# Side-chain changes in an antibody Fv directed against a bacterial nucleotidyltransferase domain-containing protein

The target was a bacterial nucleotidyltransferase domain-containing protein: MPDIDASVADLNTVRALCQDFAPGVEVWAFGSRVTGTSSRRSDLDIALITEKPLDIGVLADLKEALAESNLPFRVDVVDWAATAPQFREIITRRHVVISPR

The starting Fv, with heavy (HC) and light (LC) chains each numbered sequentially, was: VH: QVQLVQSGAEVKKPGASVKVSCKAFGYTSTRDVVHWVRQAPGQGLEWVGWIWLTFGNTNYAQKFQGRVTMTRDTSISTAYMELSRLRSDDTAVYYCARRLFGASVRVIWGQGTMVTVSS VL: DIQMTQSPSSVSASVGDRVTIACRASESISDELNWYQQRPGKAPQLLIYAASNLQSGVPSRFSGSGSGTDFTLTINSLQPEDFATYYCQQIDDKRKTFGGGTKLEIK

This is the structural model for those sequences.
């Protein structure tokens, strides 16, 4: 039973790009593809579990690389360290770790 | 310090094809994306498409679907754009622009290639 | 494809003036907008990425703002080298579209 509404191949693409642009950062999936409310064209929401905000150029690079990949959906990227505590609580409540560490 | 050098100007008849090259000099990564952008005389910039050098996947503007092909040869650091079934309104300067991932200079442009389509 | 509308299409200004150029997207593009400068006879150059971030080497008199559908490029204290055409480009979608351009001319 998959915990995320996305193919293994697509998740591997997301993992590879996140590891390439933000090495050593844990990645969580959240949102509709985790809660079971997604459609085929829903965005994949991910959070990069950072201790300090990412360099803005690094984050911009990652977003553009995800957008230009062969993924069949958009990927929305949240920088954890730059995220309001209320939203962090929402993400924490329901997520799946897709890239540990 | 990366530079892009494009192939020279071309004069073509309607119905022909043109293939423009874009060679990178200096240190570059294969994860870069090459965009092609054209500009008709006195007109604005028009995005034609991109090719991701690592994977070879492409995306083209709707109006060019079926007429444009973008390829690359990473062994000689060169990207190509081929436009077929040319017509007079394809007359433009064609630029390559390289998106440099992981670099402080994020985009660099070639010098442009004038393609003239006339009978 | 996402339509990008720039205004004005041209503007006349003097050295030292402050100029504002607008760009509107047909649907929300978050902050995924680039600004380019094109001097006559030259290839474009990136000025601003992600709506508000200056490219390395770009003078601080340039600034960008906006999110969603409405974006602005501001040039404070115009210099002679700033007389050029300016383009916005959305990069939110896979198909990257440009605005129609704004030509900045010397008065």
């Amino acid at each position: 039973m998959p915990d995320i509404d996305a193919s293994v191949a697509d998740l591997n693409t997301v993992r590879a790009l996140c590891q390439d642009f933000a090495p050593g950062v844990e990645v969580w999936a959240f949102g509709s593809r985790v809660t079971g409310t997604s459609s085929r064209r829903s965005d994949l929401d991910i959070a990069l579990i950072t201790e300090k905000p990412l360099d803005i150029g690094v984050l911009a690079d990652l977003k553009e690389a995800l957008a230009e990949s062969n993924l069949p959906f958009r990927v929305d990227v949240v920088d954890w360290a730059a995220t309001a505590p209320q939203f962090r609580e929402i993400i924490t409540r329901r997520h799946v770790v897709i890239s540990p560490r | 310090q990366v530079q892009l050098v494009q192939s020279g100007a071309e004069v073509k008849k309607p119905g022909a094809s043109v293939k423009v090259s874009c060679k990178a000099f200096g240190y570059t990564s294969t994860r870069d994306v090459v965009h092609w952008v054209r500009q008709a005389p006195g007109q604005g910039l028009e995005w034609v498409g991109w090719i991701w050098l690592t994977f070879g996947n492409t995306n083209y503007a709707q109006k060019f679907q079926g007429r444009v092909t973008m390829t690359r040869d990473t062994s000689i650091s060169t990207a190509y754009m081929e436009l077929s079934r040319l017509r007079s309104d394809d007359t433009a300067v064609y630029y390559c622009a390289r998106r440099l991932f992981g670099a402080s200079v994020r985009v660099i442009w070639g010098q442009g290639t004038m393609v003239t389509v006339s009978s | 494809d996402i339509q990008m509308t720039q205004s004005p299409s041209s503007v006349s200004a003097s050295v030292g003036d402050r100029v504002t150029i607008a760009c509107r997207a047909s649907e929300s593009i978050s902050d995924e907008l680039n600004w380019y400068q094109q001097r006559p006879g030259k290839a474009p150059q990136l000025l601003i990425y992600a709506a508000s971030n200056l490219q390395s080497g770009v003078p601080s008199r340039f600034s960008g703002s906006g999110s969603g559908t409405d974006f602005t490029l501001t040039i404070n204290s115009l210099q002679p080298e700033d007389f050029a055409t300016y383009y916005c480009q959305q990069i939110d979608d896979k198909r990257k579209t440009f605005g129609g351009g704004t030509k900045l001319e010397i008065k």

All structures and binding outcomes described here were computed rather than measured.

1. HC W50R + F101K came out behind the starting design in the prediction. HC Trp50 had rested against target Glu68, and HC Phe101 against target Phe21, Asp61, Glu64 and Ala65. The variant could not be placed reliably, but positive charge apparently did not compensate for lost aromatic packing, even on this acidic surface.

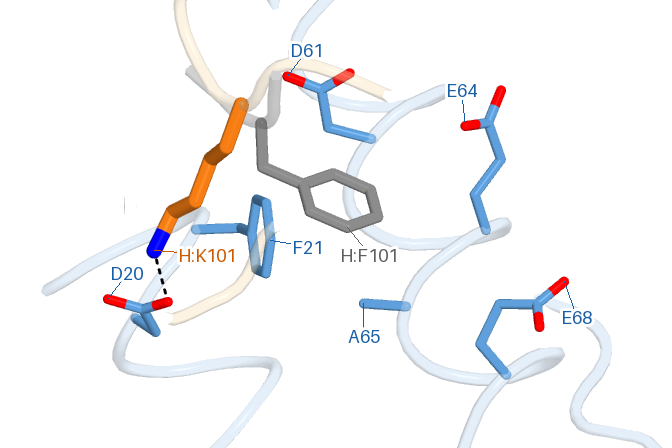
HC F101K near target Phe21, Asp61, Glu64 and Ala65, with the old side chain gray, the new one orange and target residues blue. Only one of the repeated predictions is pictured each time, with dashes for its possible hydrogen bonds; the text goes by what most predictions agree on, which may be fewer bonds.

2. Predicted binding was far weaker with HC R99V. The arginine had formed salt bridges to target Asp61 and Glu64. No dependable structure emerged, although losing this charge pairing to a short, neutral side chain was a likely cause.

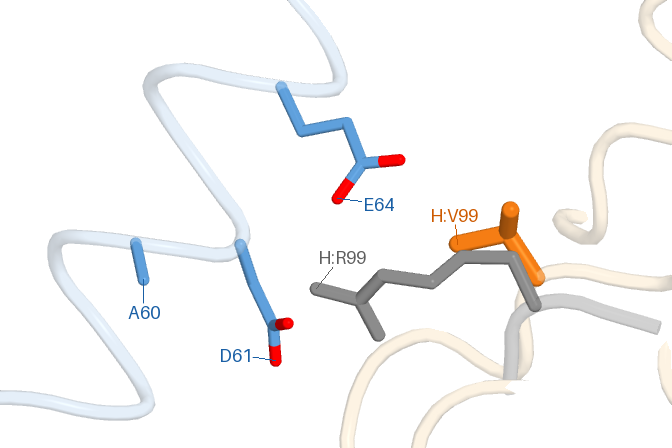
HC R99V beside target Ala60, Asp61 and Glu64.

3. HC G102Y + LC K96N was far inferior by the score. The backbone of HC Gly102 had hydrogen-bonded to target Asp61, and LC Lys96 had formed a salt bridge with target Glu68. The new binding geometry was uncertain, and the two effects could not be separated.

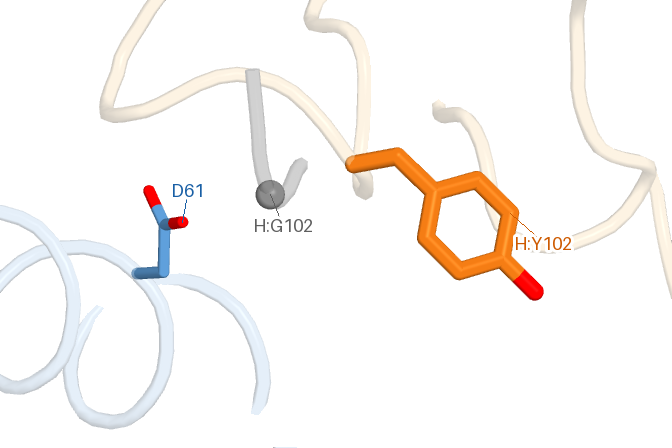
HC G102Y, overlaid on the parent's pose, beside target Asp61.

4. LC D92Y came out far ahead in the prediction and became the parent sequence for the next round. Aspartate's salt bridge to target Arg74 gave way to packing and hydrogen bonds with that residue, including a backbone bond. LC Lys94 also gained a bond to the backbone of target Ala67. A broad, polar ring seemed to suit this arginine better than opposite charge alone.

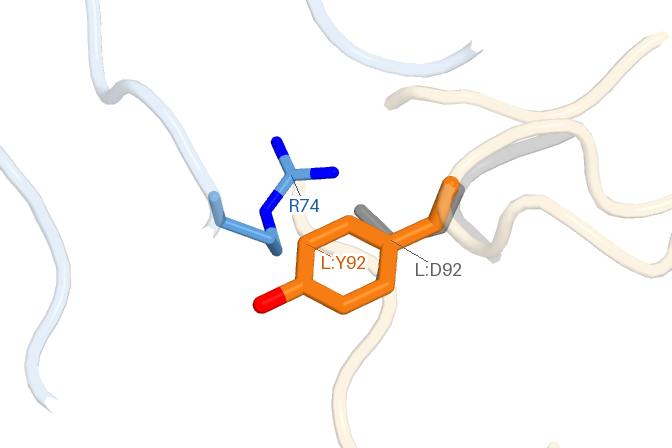
LC D92Y beside target Arg74.

5. With HC W52H + F101H, predicted binding was essentially unchanged, and the parent sequence stayed. HC Trp52 had covered target Ala65, Glu68 and Ser69, whereas histidine only grazed Glu68. HC His101 retained packing with target Phe21 and Asp61, and HC Arg99 exchanged target Asp61 for Glu68. Neither original ring appeared indispensable.

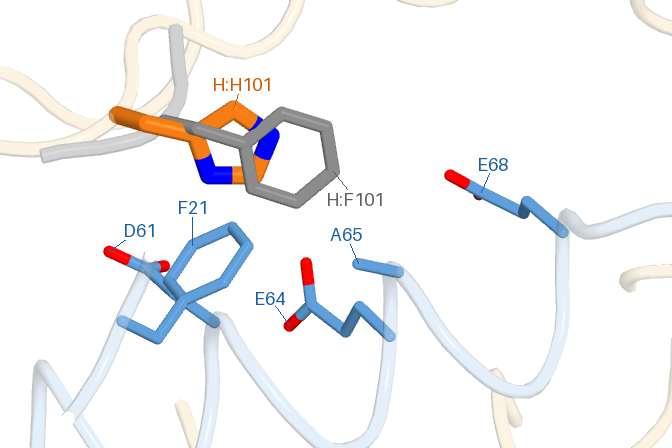
HC F101H with target Phe21, Asp61, Glu64, Ala65 and Glu68.

6. LC N53Y was superior by the score and was carried forward. Both side chains lay against target Ile56, so no new partner explained the gain. The ring may have covered this hydrophobic residue more effectively than the small amide.

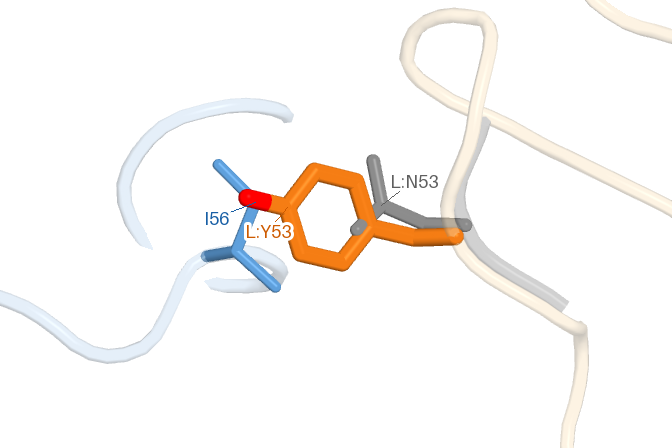
LC N53Y beside target Ile56.

7. HC G102L finished level with the parent sequence in the prediction and was not kept. Leucine preserved the backbone bond to target Asp61 and reached target Phe21 and Val58. Losses elsewhere possibly offset this, as LC Asp31 parted from target Lys63 and LC Tyr49 from target Ala60.

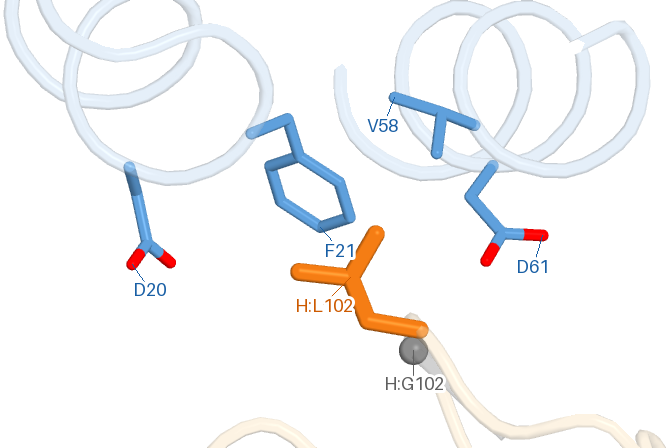
HC G102L with target Asp20, Phe21, Val58 and Asp61.

8. LC K96R weakened predicted binding. Lysine had packed and paired with target Glu68, while arginine formed salt bridges to both Glu64 and Glu68. However, HC Trp52 lost packing on target Ala65 and Glu68, and HC Arg106 lost its bond to the backbone of target Gly57. The extra ion pair may have come at the expense of these contacts.

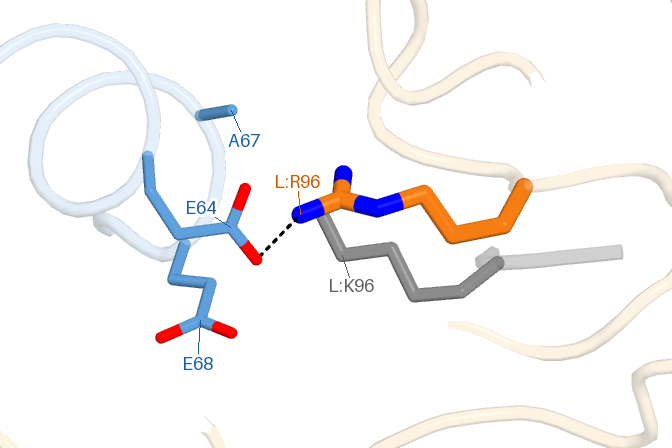
LC K96R with target Glu64, Ala67 and Glu68.

9. The framework change LC Y49Q was inferior by the score. Tyrosine had lain over target Gly57 and Ala60; glutamine kept Ala60 and hydrogen-bonded to target Asp61 and Glu64. The HC losses of round 8 recurred. Polar bonds, which must compete with water, seemed a poor exchange for a ring covering small helix residues.

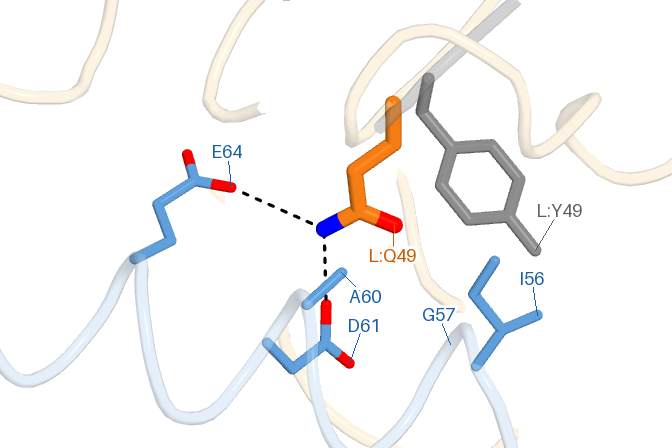
LC Y49Q with target Gly57, Ala60, Asp61 and Glu64.

10. LC Y49T fell far behind in the prediction. Unlike tyrosine, threonine made no lasting contact, probably being too short to reach the helix. Contacts from HC Arg106 to target Gly57, LC Asp31 to target Lys63 and LC Ile91 to target Glu64 also disappeared, suggesting that the ring supported the surrounding interface.

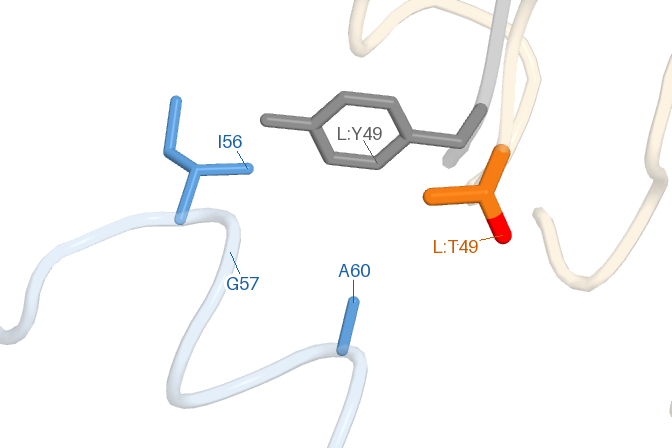
LC Y49T with target Ile56, Gly57 and Ala60.

11. HC W52S + LC K94F gave stronger predicted binding and became the parent sequence. HC Ser52 surrendered the tryptophan's packing and only brushed target Glu68. LC Lys94 had touched target Ala67 and bonded to the backbone of Ser69 and Leu71; phenylalanine instead nestled among target Ala67, Leu71, Phe73 and Arg74. HC Arg106 also gained a salt bridge to target Glu64. Filling the largely hydrophobic patch plausibly helped, though this round isolated neither change.

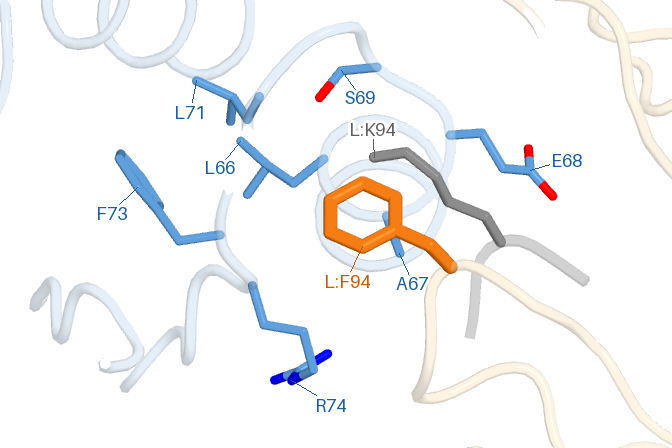
LC K94F with target Ala67, Ser69, Leu71, Phe73 and Arg74.

12. LC Y49Q + F94W proved far inferior by the score. Glutamine again bonded to target Asp61 and Glu64. Tryptophan contacted target Pro72 and Phe73, leaving Ala67, Leu71 and Arg74, perhaps because it was too large for the phenylalanine's site. Since LC Y49Q had been unfavorable alone, the tryptophan's share remained uncertain.

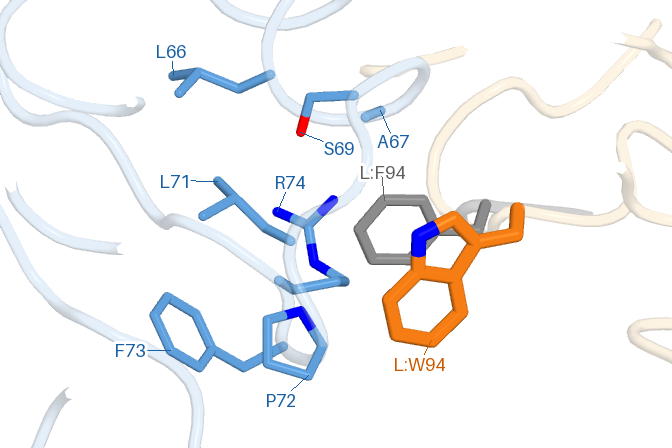
LC F94W with target Ala67, Leu71, Pro72, Phe73 and Arg74.

13. HC N57S made no appreciable difference to the prediction and was not adopted. Serine stayed against target Asn70 but lacked asparagine's hydrogen bond to the backbone of target Ser69, which therefore seemed to contribute little.

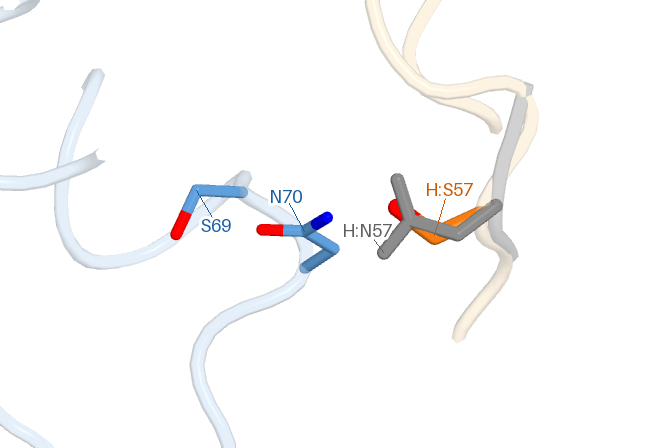
HC N57S beside target Ser69 and Asn70.

14. Predicted binding was much weaker after HC V33H + F101H. HC His33 kept valine's packing on target Glu68 and added a bond to its backbone, while HC His101 held target Phe21 and Ala65 but lost Asp61 and Glu64. HC Arg99 again switched partners, and LC Tyr92 and Phe94 lost some contact. The tolerance of HC F101H in round 5 hinted at crowding by HC His33, although the backgrounds differed.

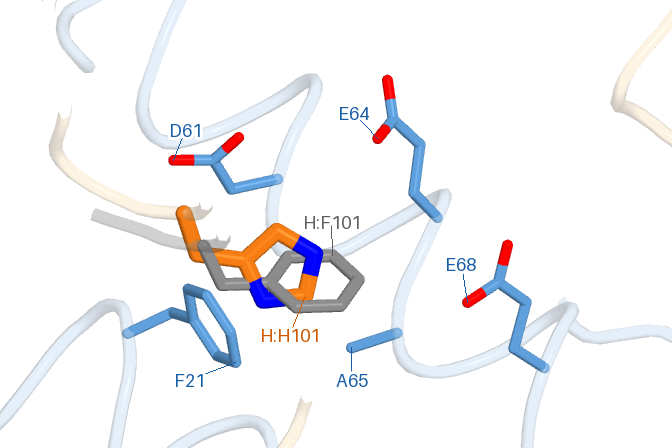
HC F101H among target Phe21, Asp61, Glu64, Ala65 and Glu68.

15. LC F94I came out behind in the prediction. Where phenylalanine had spanned target Ala67, Leu71, Phe73 and Arg74, isoleucine scarcely reached Ala67. LC Asp31 and Glu32 also lost target Lys63. Hydrophobicity alone appeared insufficient without the ring's reach and flat shape.

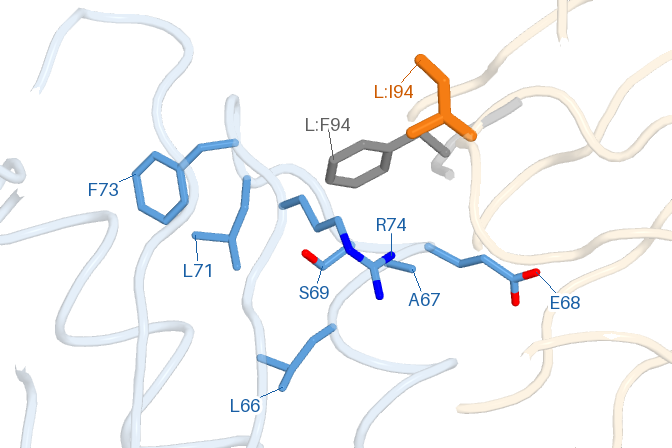
LC F94I with target Ala67, Leu71, Phe73 and Arg74.

16. HC N57S + LC D93N was about equal by the score, leaving the parent sequence in place. This time serine retained the bond to target Ser69. Both residues at LC position 93 merely skirted target Ala67 and Arg74, consistent with a peripheral role, although LC Phe94 lost contact with target Leu71.

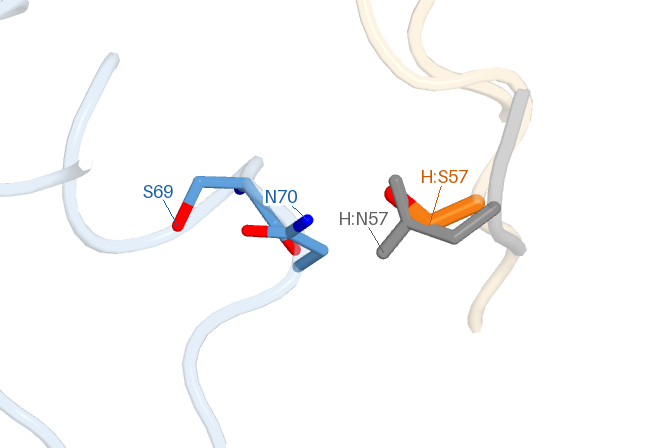
HC N57S with target Ser69 and Asn70.

17. For LC F94K + K96Y, predicted binding was weaker. LC Lys94 gave up the phenylalanine's packing and hardly met target Ala67. LC Tyr96 stayed against target Glu68 and hydrogen-bonded to it, but lacked lysine's bond to the Ala67 backbone. The vacated patch echoed round 15, though either change could have contributed.

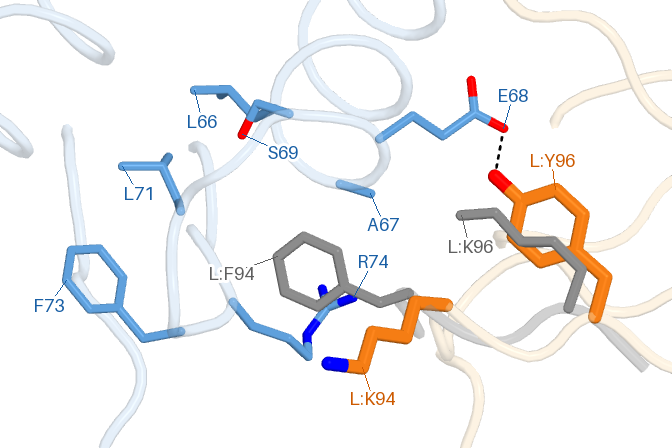
LC F94K + K96Y with target Ala67, Glu68, Leu71, Phe73 and Arg74.

18. LC I91W was inferior by the score. Isoleucine had touched only target Glu64, whereas tryptophan also reached Ala60 and Lys63. Its bulk may have displaced other partners, since HC Arg106 lost target Glu64, LC Glu32 lost target Lys63 and HC Arg31 lost target Phe21.

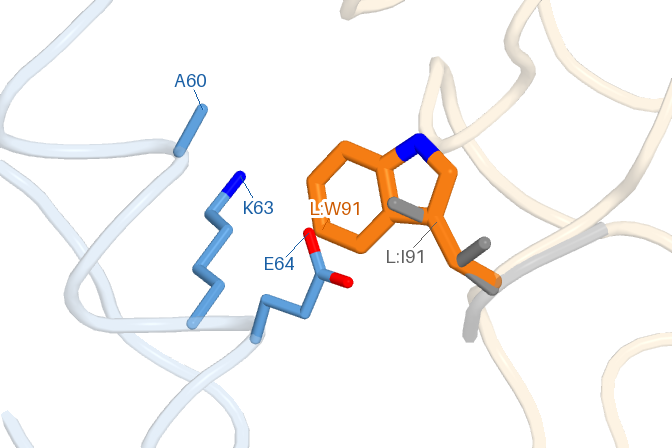
LC I91W with target Ala60, Lys63 and Glu64.

The best design came from round 11, carried HC W52S + LC N53Y + LC D92Y + LC K94F, and finished far ahead of the start in the prediction, with a confidently modelled interface: VH: QVQLVQSGAEVKKPGASVKVSCKAFGYTSTRDVVHWVRQAPGQGLEWVGWISLTFGNTNYAQKFQGRVTMTRDTSISTAYMELSRLRSDDTAVYYCARRLFGASVRVIWGQGTMVTVSS VL: DIQMTQSPSSVSASVGDRVTIACRASESISDELNWYQQRPGKAPQLLIYAASYLQSGVPSRFSGSGSGTDFTLTINSLQPEDFATYYCQQIYDFRKTFGGGTKLEIK

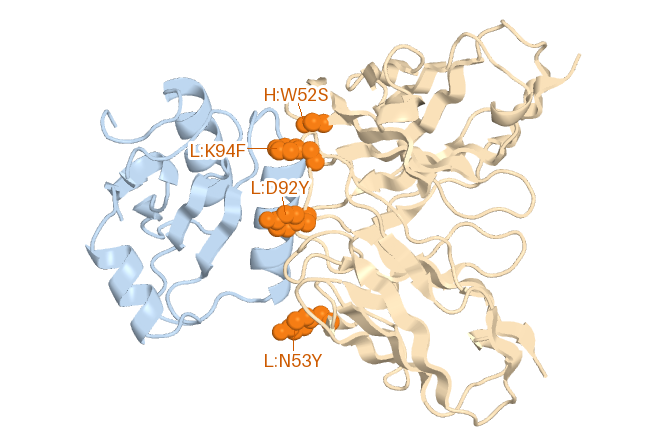
The final complex, with the target pale blue, the binder pale orange and side chains differing from the start shown as orange spheres.

Overall, the predictions favored positive charge facing the target's acidic helix, with aromatic rings on either side. HC Arg99 and Arg106 paired with target Asp61 and Glu64, while HC Val33, HC Trp50 and LC Lys96 surrounded target Glu68, and HC Phe101 bridged the helix and target Phe21. At one end, tyrosines were preferred at LC 49 and 53, over target Ala60 and Ile56. At the other, the preference was for tyrosine at LC 92 against target Arg74 and phenylalanine at LC 94 among target Ala67, Leu71 and Phe73. HC positions 52, 57 and 102 and LC position 93 allowed some variation.

The predictions disfavored shortening HC Arg99 or LC Tyr49, enlarging LC Ile91 to tryptophan, replacing LC Phe94 or Lys96, and exchanging HC Trp50 and Phe101 together for basic residues. New contacts at a changed position often brought no predicted benefit when established ones elsewhere were lost.